User: The target is the gamma subunit of 2-oxoacid:ferredoxin oxidoreductase from Myxococcia.

Target sequence: MLTRVRFGGLGGQGIVMAGSLLGEAATLAGLHAAGSNSYGAAARGTACRSDVVLSDVEIDYPHVTTADVLAVMSQAALDKYLPALAPGGLVFADDFSLRRAPEGNVAFHAVPATHVAVREFGSRQGANIVMLGVVLGATGVLAREPVEEAIRRTVRPRFHEANLRALALGFDLGRPLAAGGRS

Starting binder: MSEKEIKKFKKELKKLKKELKELEKDFKEIKKQGGKDLPVLIDLDMFLQKLNDRYDNAEEFLKKYPHPEAKEIKAKMEELYKGVEKFYNN

Predicted structure:
């Protein structure tokens, strides 16, 4: 099984962190993973993306040219990356910055990632990890535990509790969105 | 400006100065680590999140109080954005 995941947003929304943690977690779980980032710029308001290919077999083509899962934290990222969604692909968008839903027949879910972070932590920080949790809970692309371990290994200890909580909250938000989740 | 508003202005400006100092220290520490391994990339991405929040604070302050010192603080935050871009591209 091979899954192509793209996180998208603006610089400073933690996009690289979310994608990089997923890639590391996949490796910890014994999967093959390949990742790449586009640092649209340090300047505010520019698109940023983090791409991860996860596979149980060797990865011959390590790039996300079309995505099976698109998780976005800005309208600009949604508009930019939606055209490269694979047929049957899933879209998750943080509703905080969303001005309009995508047109057409798209498997699309708006989720309150930033609202959850602000409510739980008094800050937008952590919303990216809520979004990562949503992807895990909704798609099952990877179990939560390897992501928790990746956080413990790579994030500074003072941020562990908040990020682990954000991941758990996102996972719970994502679980009802799984295909056939109602039946 | 009322006496209450002058006190609020001074408190908020002091906060912006502290925020800038903390940002400069954080970025210096990240650059000192060197390389682009995963923990450094995560630190930088988390730093950029913090920089965005603090830059917004400076902009909100300037909407209320167009003061030269706050303009300079904002300009120094803009230099930090350029530093982040240079770090990513190296």
């Amino acid at each position: 099984m091979l899954t192509r995941v793209r996180f998208g947003g603006l610089g400073g929304q933690g996009i690289v962190m979310a994608g990089s943690l997923l890639g590391e977690a996949a490796t910890l779980a014994g999967l093959h993973a390949a990742g790449s980032n586009s640092y649209g710029a340090a300047a505010r308001g520019t698109a940023c993306r983090s791409d991860v290919v996860l596979s149980d077999v060797e990865i011959d083509y390590p790039h996300v040219t079309t995505a099976d899962v698109l998780a976005v934290m800005s309208q600009a990222a949604l508009d930019k990356y939606l055209p490269a969604l694979a047929p049957g692909g899933l879209v998750f968008a943080d509703d905080f910055s969303l001005r309009r839903a995508p047109e057409g027949n798209v498997a699309f879910h708006a989720v309150p990632a930033t609202h959850v972070a602000v409510r739980e932590f008094g800050s937008r920080q952590g919303a990216n990890i809520v979004m990562l949790g949503v992807v895990l809970g909704a798609t099952g692309v990877l179990a939560r535990e390897p992501v928790e371990e990746a956080i413990r290994r790579t994030v500074r200890p003072r941020f562990h509790e908040a990020n682990l909580r954000a991941l758990a909250l996102g996972f719970d938000l994502g679980r009802p969105l799984a295909a056939g989740g109602r039946s | 400006m009322s006496e209450k508003e002058i006190k609020k202005f001074k408190k908020e400006l002091k906060k912006l100065k502290k925020e800038l100092k903390e940002l400069e220290k954080d970025f210096k520490e990240i650059k000192k680590q060197g390389g682009k391994d995963l923990p450094v990339l995560i630190d930088l991405d988390m730093f950029l999140q913090k920089l965005n929040d603090r830059y917004d604070n400076a902009e909100e302050f300037l909407k209320k109080y167009p003061h030269p010192e706050a303009k300079e603080i904002k300009a120094k935050m803009e230099e930090l954005y350029k530093g982040v871009e240079k770090f990513y591209n190296n």

Reply: All structures and binding outcomes here are computed predictions, not laboratory measurements.

User: With the starting binder as the reference, do Asp45→Tyr, Asp56→Trp and Glu85→Phe bring about stronger predicted binding?

Reply: No, predicted binding weakens sharply, and the variant cannot be placed reliably. The binder's Asp45 normally hydrogen-bonds to the backbone of target Val16 and Met17, while Asp56 forms a salt bridge with target Arg44. Aromatic rings probably cannot replace those carboxylates, though no swap is tested alone.

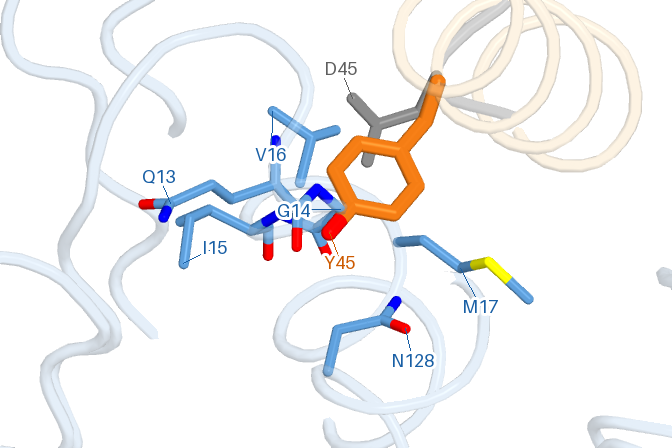
Asp45→Tyr near target Gly14, Val16 and Met17, overlaid on the reference pose, with the old side chain gray, the new orange and the target blue. Dashes in these pictures mark polar contacts in a single prediction; the text follows the consensus of the predictions, so the two can differ.

User: Are Gln33→Asn, Leu41→Ile, Asp43→Asn and Tyr88→Phe an upgrade?

Reply: No, more of a predicted sidegrade, so the reference stays. Ile41 gains contact with target Val16 and Met17, and Phe88 keeps target Tyr39 while adding Asn37. But neutral Asn43 loses the salt bridge to target Arg156, and Asn33 loses a faint contact there. Gains and losses may cancel.

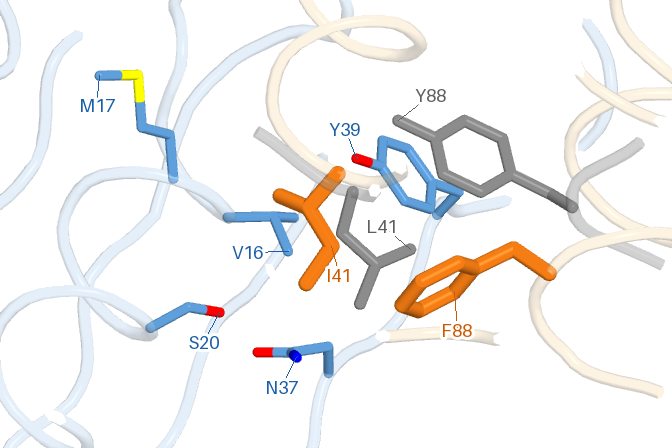
Leu41→Ile and Tyr88→Phe with target Val16, Met17, Asn37 and Tyr39.

User: I'm considering ordering Asp45→Glu, Met46→Leu and Tyr88→Val. Better or worse than the reference?

Reply: Worse; predicted binding drops. Glu45 keeps the charge but bonds to the target's Gly14 backbone and Tyr39 instead of the Val16 and Met17 backbone, suggesting that length matters here. Leu46 retains target Phe159 but loses Met17. Val88 still meets target Tyr39.

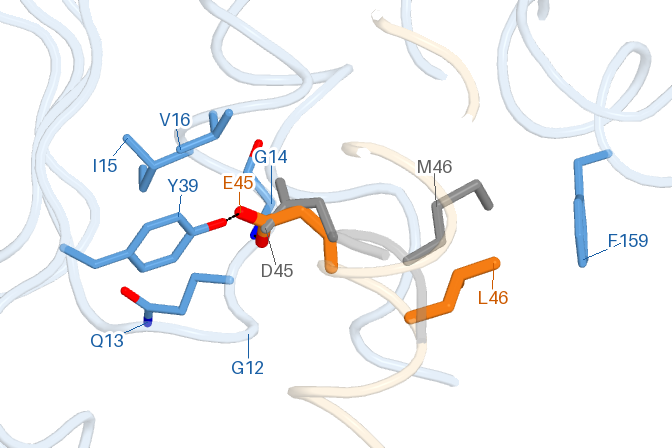
Asp45→Glu and Met46→Leu with target Gly14, Val16, Tyr39 and Phe159.

User: Quick question: do Ile42→Met, Asp56→Trp and Tyr81→Leu help binding?

Reply: No, it is predicted to bind far worse, with no dependable docking position. Ile42, on the binder's second helix, normally nestles among target Met17, Leu21, Thr154 and Val155, where flexible methionine may fit poorly. Asp56 and Tyr81 both engage target Arg44, so disturbing them could equally be responsible.

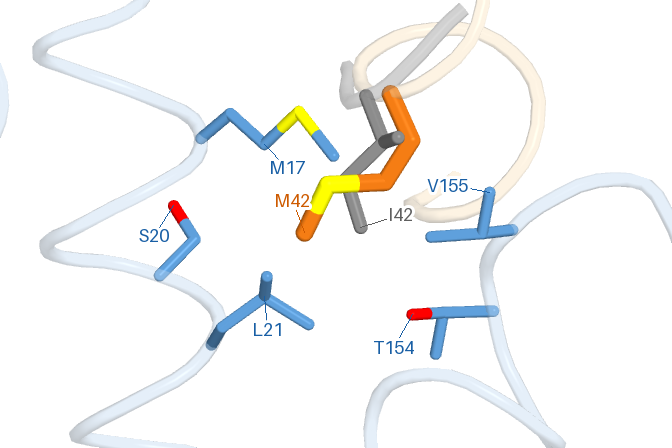
Ile42→Met among target Met17, Leu21, Thr154 and Val155.

User: Do Pro39→Lys and Leu41→Ile give stronger binding?

Reply: Yes, stronger binding is predicted, and this becomes the reference. Lys39 rests against target Thr154 as proline did, while Ile41 grazes target Val16 and Ser20. Such modest contact changes explain little. Replacing proline may steady the binder's second helix, but that is an inference.

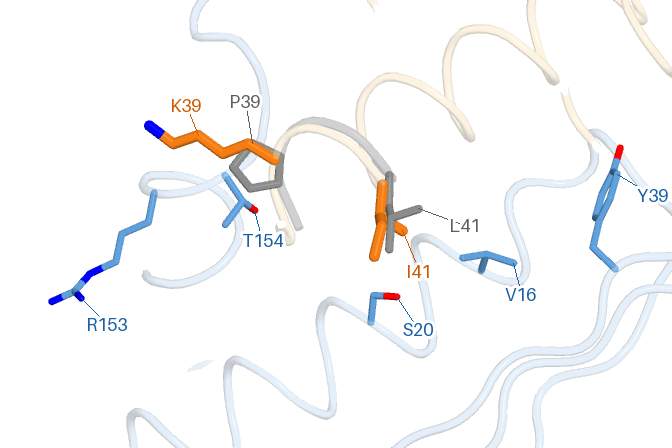
Pro39→Lys and Leu41→Ile with target Val16, Ser20 and Thr154.

User: Are Met46→Thr, Leu48→Ala and Glu59→Tyr an upgrade?

Reply: No, a predicted downgrade. Short Thr46 keeps target Phe159 but loses Met17. Ala48 only skims the target's Gly12 and Tyr39, which leucine covered, and Tyr59 gives up a salt bridge with target Arg44. Any of these losses could contribute.

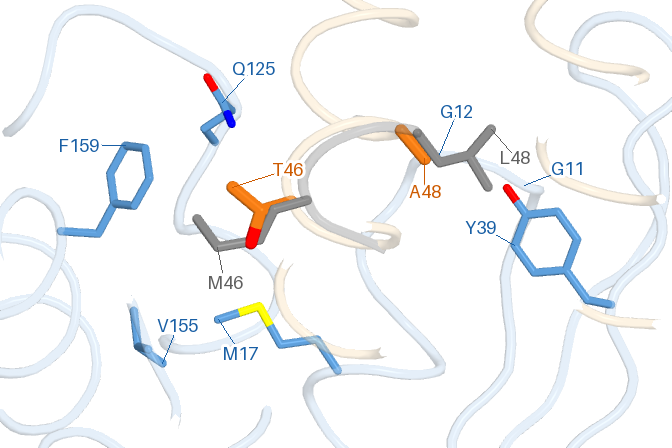
Met46→Thr and Leu48→Ala with target Gly12, Met17, Tyr39 and Phe159.

User: If I order Leu38→Gln, Asp43→Gln and Tyr88→Met, should I expect better or worse binding?

Reply: Worse; expected binding falls. Leu38 lay across target Ser20, Glu24 and Thr154, whereas polar Gln38 holds only Ser20, albeit with a hydrogen bond. Gln43 trades the salt bridge to target Arg156 for a glancing touch, and Met88 stays on target Tyr39. Lost nonpolar coverage is one plausible cause.

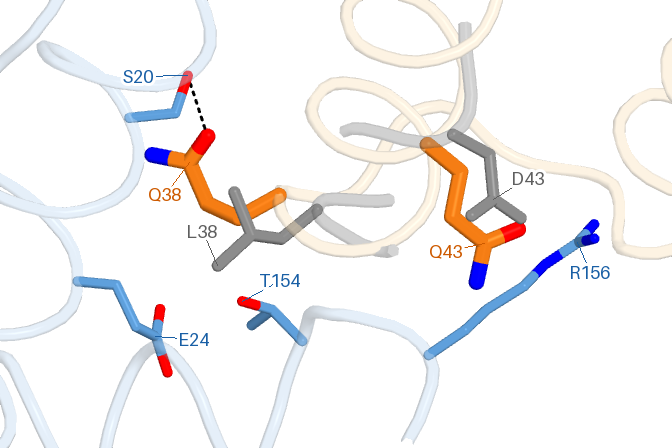
Leu38→Gln and Asp43→Gln with target Ser20, Glu24, Thr154 and Arg156.

User: Do Ile42→Thr, Asp45→Val and Val84→Ile make it bind better?

Reply: No, predicted binding is much worse, and its placement is uncertain. Threonine offers less hydrophobic surface to target Met17 and Leu21, and valine's side chain cannot accept Asp45's hydrogen bonds from the target backbone. These seem likelier causes than position 84, which had no lasting target contact.

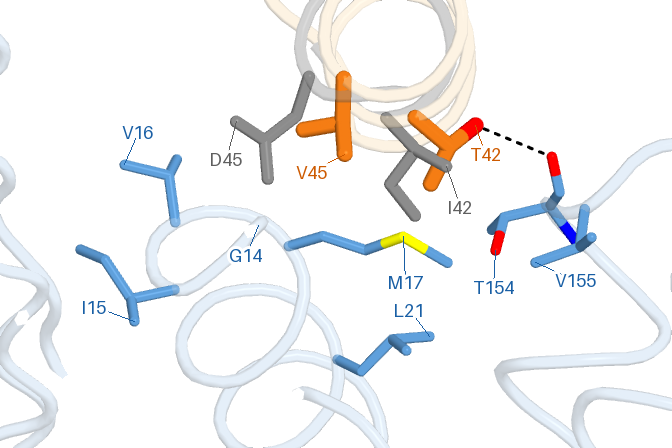
Asp45→Val and Ile42→Thr with target Val16, Met17, Leu21 and Thr154.

User: Do Lys39→Tyr, Ile41→Phe, Asp45→Trp and Tyr81→Ile strengthen binding?

Reply: No, predicted binding weakens greatly, leaving no trustworthy arrangement to inspect. The binder's Asp45 sits where the target's glycine-rich loop enters a helix, a place whose exposed backbone NH groups typically welcome a small anion. Tryptophan seems ill-suited, although the other new rings, or losing Tyr81 against target Arg44, may also hurt.

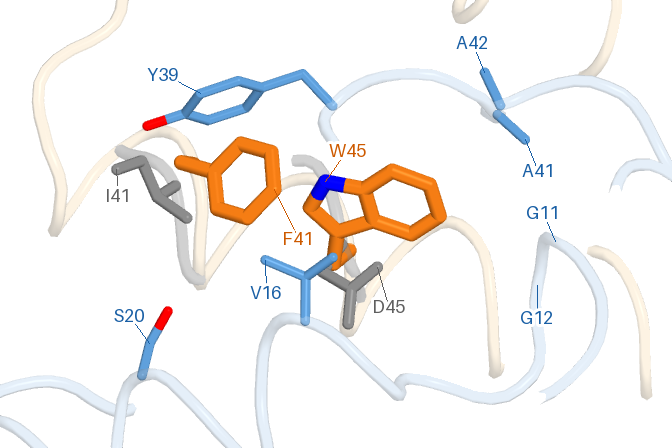
Asp45→Trp and Ile41→Phe with target Gly12, Val16, Ser20 and Tyr39.

User: Are Glu12→Gln, Ile42→Phe, Leu48→Glu and Glu85→Lys an upgrade?

Reply: No, a large predicted downgrade. Phe42 leaves target Leu21 and Thr154 for Val155, Arg156 and Phe159, and binder Asp45 loses its bond to target Val16. The ring may unseat the helix. Glu48 adds hydrogen bonds to target Gly12 and Tyr39, and Lys85 moves onto target Tyr39 and Gly40, without rescuing the variant. Binder position 12 remains off the interface.

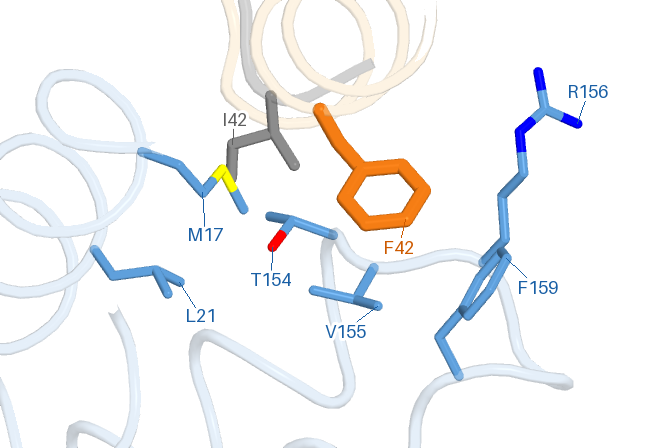
Ile42→Phe with target Met17, Leu21, Val155, Arg156 and Phe159.

User: I'm weighing an order for Leu48→Ala, Lys50→Val and Asp53→Glu. Better or worse?

Reply: Better; predicted binding improves, making this the reference. Asp53 had no stable target contact, but the longer Glu53 hydrogen-bonds to target Ser123, Gln125 and the Arg124 backbone. That reach plausibly helps. Val50 brushes target Gln125, while Ala48 reduces contact with target Gly12 and Tyr39. Ala48 also appeared in a losing variant, so its contribution is unclear.

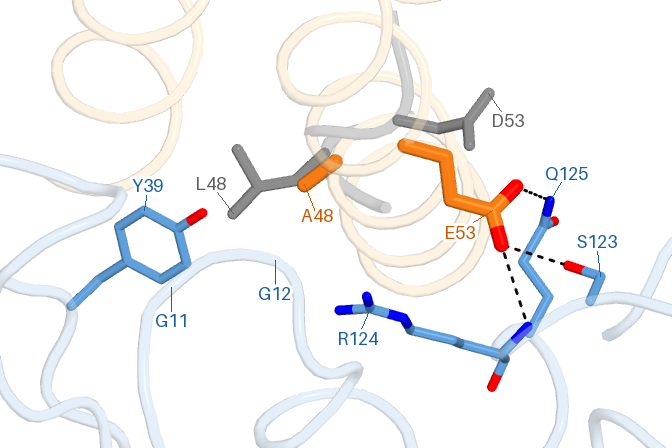
Leu48→Ala and Asp53→Glu with target Gly12, Tyr39, Ser123, Arg124 and Gln125.

User: Quick one: do Asp45→Ala and Glu53→Thr improve binding?

Reply: No, it binds worse in the prediction. Ala45 still touches target Met17 but forfeits the backbone hydrogen bonds to Ile15, Val16 and Met17. Thr53 no longer reaches the target's Ser123–Gln125 loop. Two polar anchors disappear together, so their costs cannot be separated.

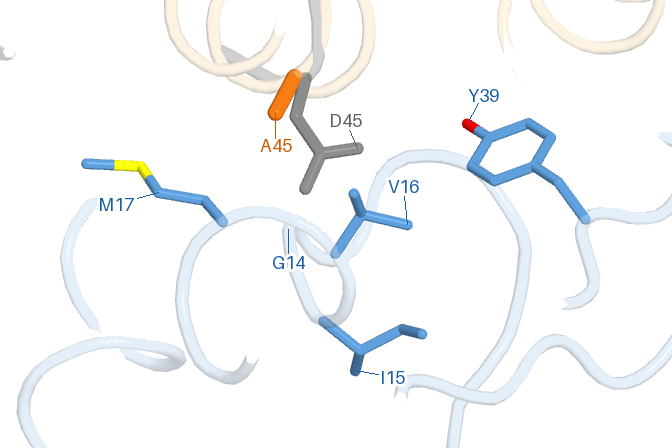
Asp45→Ala beside target Gly14, Ile15, Val16 and Met17.

User: Do Ile42→Tyr, Asp45→Phe and Glu53→Asn produce stronger binding than the reference?

Reply: No, predicted binding weakens drastically, and no convincing bound position emerges. Rings at binder positions 42 and 45 probably crowd the area around target Met17. Phenylalanine also cannot supply aspartate's hydrogen bonds, and asparagine may be too short for target Gln125.

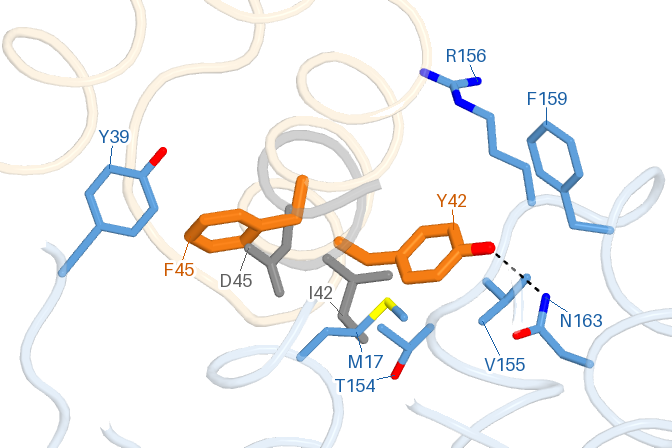
Ile42→Tyr and Asp45→Phe with target Met17, Tyr39, Thr154 and Phe159.

User: Are Leu38→His, Lys39→Thr, Gln49→Arg and Tyr88→Trp an upgrade?

Reply: No, a steep predicted downgrade. His38 bonds to the target's Ser20 backbone but loses Thr154, which Thr39 now only grazes. Arg49 shifts from target Gln13 and Gly14 to Gly12, while binder Asn52 loses Gly12 and Glu53 loses target Ser123. Arginine's bulk may disturb these neighbors. Trp88 preserves tyrosine's contacts.

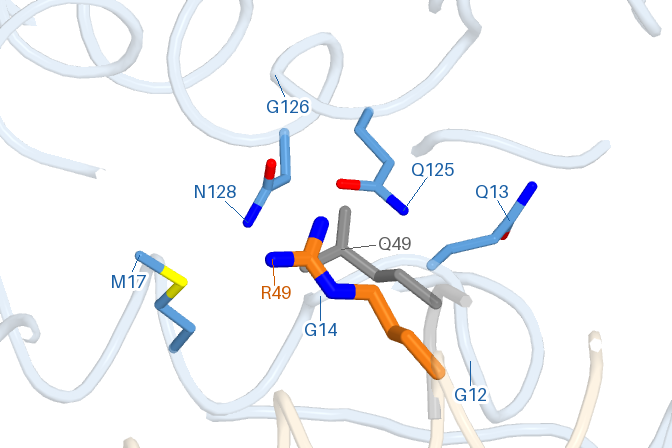
Gln49→Arg with target Gly12, Gln13, Gly14 and Gln125.

User: Would an order of Gln49→His and Tyr88→Leu get me better or worse binding?

Reply: Worse; modelled binding declines. His49 leaves target Gln13 and Gly14 for Arg124 and Gln125. Again binder Asn52 loses target Gly12 and Glu53 loses target Ser123, suggesting that bulk at 49 disrupts nearby hydrogen bonds. Leu88 keeps target Tyr39 but loses Val16, which may also matter.

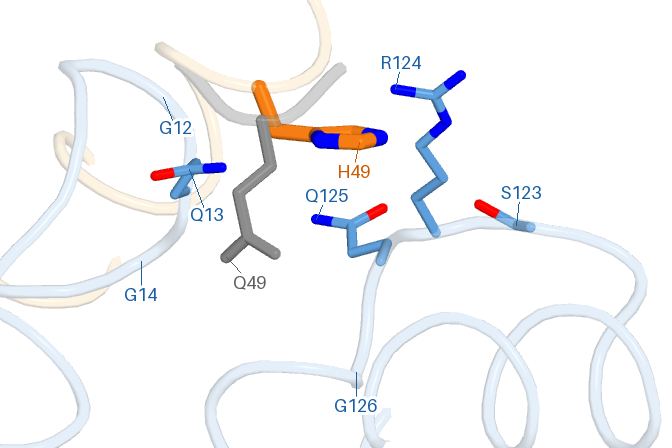
Gln49→His with target Gln13, Gly14, Arg124 and Gln125.

User: Do Asp43→Gln, Met46→Gln, Gln49→Val and Tyr88→Met make it bind better?

Reply: Yes, predicted binding goes up, and this becomes the reference. Gln46 keeps methionine's contacts with target Met17 and Phe159 and adds a hydrogen bond to Asn163. Gln43 exchanges its salt bridge for a bond to the target's Thr154 backbone, while Asp26 and Glu29 on the binder's first helix now pair with target Arg156, and Asp26 also with Arg158. Compact Val49 moves against target Gln125, and Met88 retains target Tyr39. Gln43 and Met88 also featured in a weaker variant, so no single swap earns the credit.

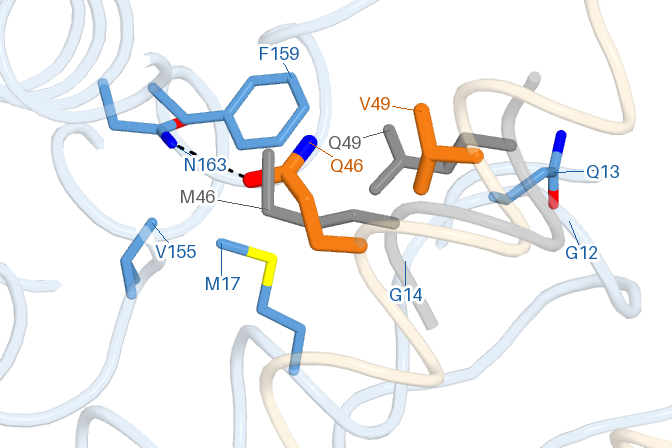
Met46→Gln and Gln49→Val with target Gly14, Met17, Phe159 and Asn163.

User: Do Gln46→Leu, Glu53→Ser, Glu85→Tyr and Asn89→Trp bring stronger binding?

Reply: No, predicted binding weakens greatly. Leu46 still touches target Met17 and Phe159 but cannot hydrogen-bond to Asn163. Ser53 loses target Gln125, and Tyr85 loses target Tyr39, Ala41 and Ala42. Trp89 leans on target Tyr39 instead of bonding to its backbone. The combined loss of polar contacts probably matters.

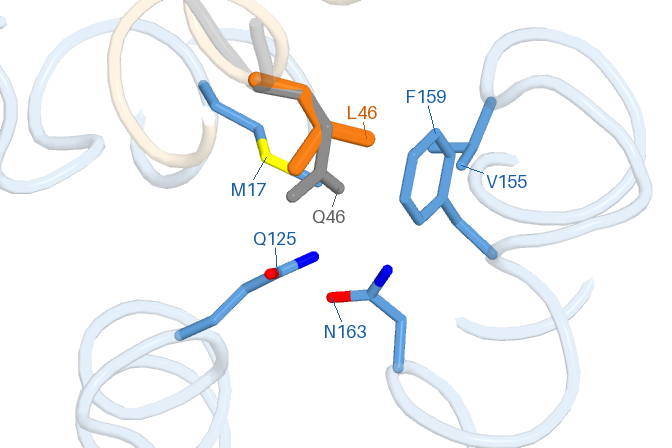
Gln46→Leu with target Met17, Phe159 and Asn163.

User: Which design is best overall?

Reply: The current reference, with a confidently modelled interface and far better predicted binding than the start. It carries Pro39→Lys, Leu41→Ile, Asp43→Gln, Met46→Gln, Leu48→Ala, Gln49→Val, Lys50→Val, Asp53→Glu and Tyr88→Met.

Final binder: MSEKEIKKFKKELKKLKKELKELEKDFKEIKKQGGKDLKVIIQLDQFAVVLNERYDNAEEFLKKYPHPEAKEIKAKMEELYKGVEKFMNN

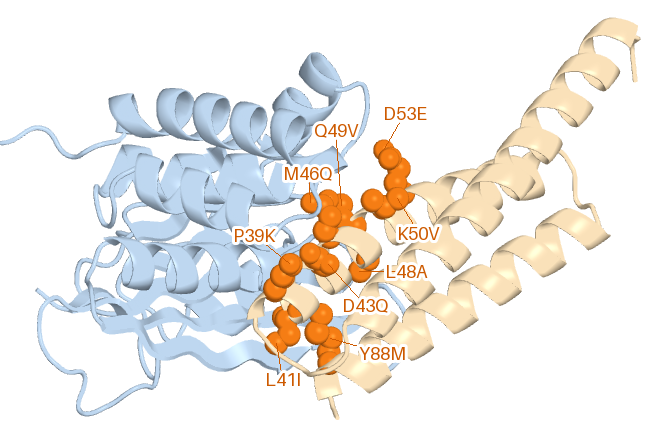
The whole final complex, target pale blue and binder pale orange, with side chains changed from the start as orange spheres.

User: What does this target want from a binder?

Reply: The predictions favor a second helix anchored by Asp45, a short carboxylate against the target's Ile15–Met17 backbone, and by hydrophobic Ile42 and Leu38 along target Ser20, Leu21, Glu24 and Thr154. Every variant replacing one of these fares worse, though always alongside other swaps.

Further along, they favor long polar side chains, Gln46 for target Asn163 and Glu53 for target Gln125, with compact Val49 between them. Acidic Asp26, Glu29 and Asp56 complement the target's arginines. On the third helix, Tyr81 meets target Arg44, while Glu85, Met88 and Asn89 gather around target Tyr39.

They argue against rings at binder positions 42 and 45, polar replacements at 38, bulk at 49 and short side chains at 53.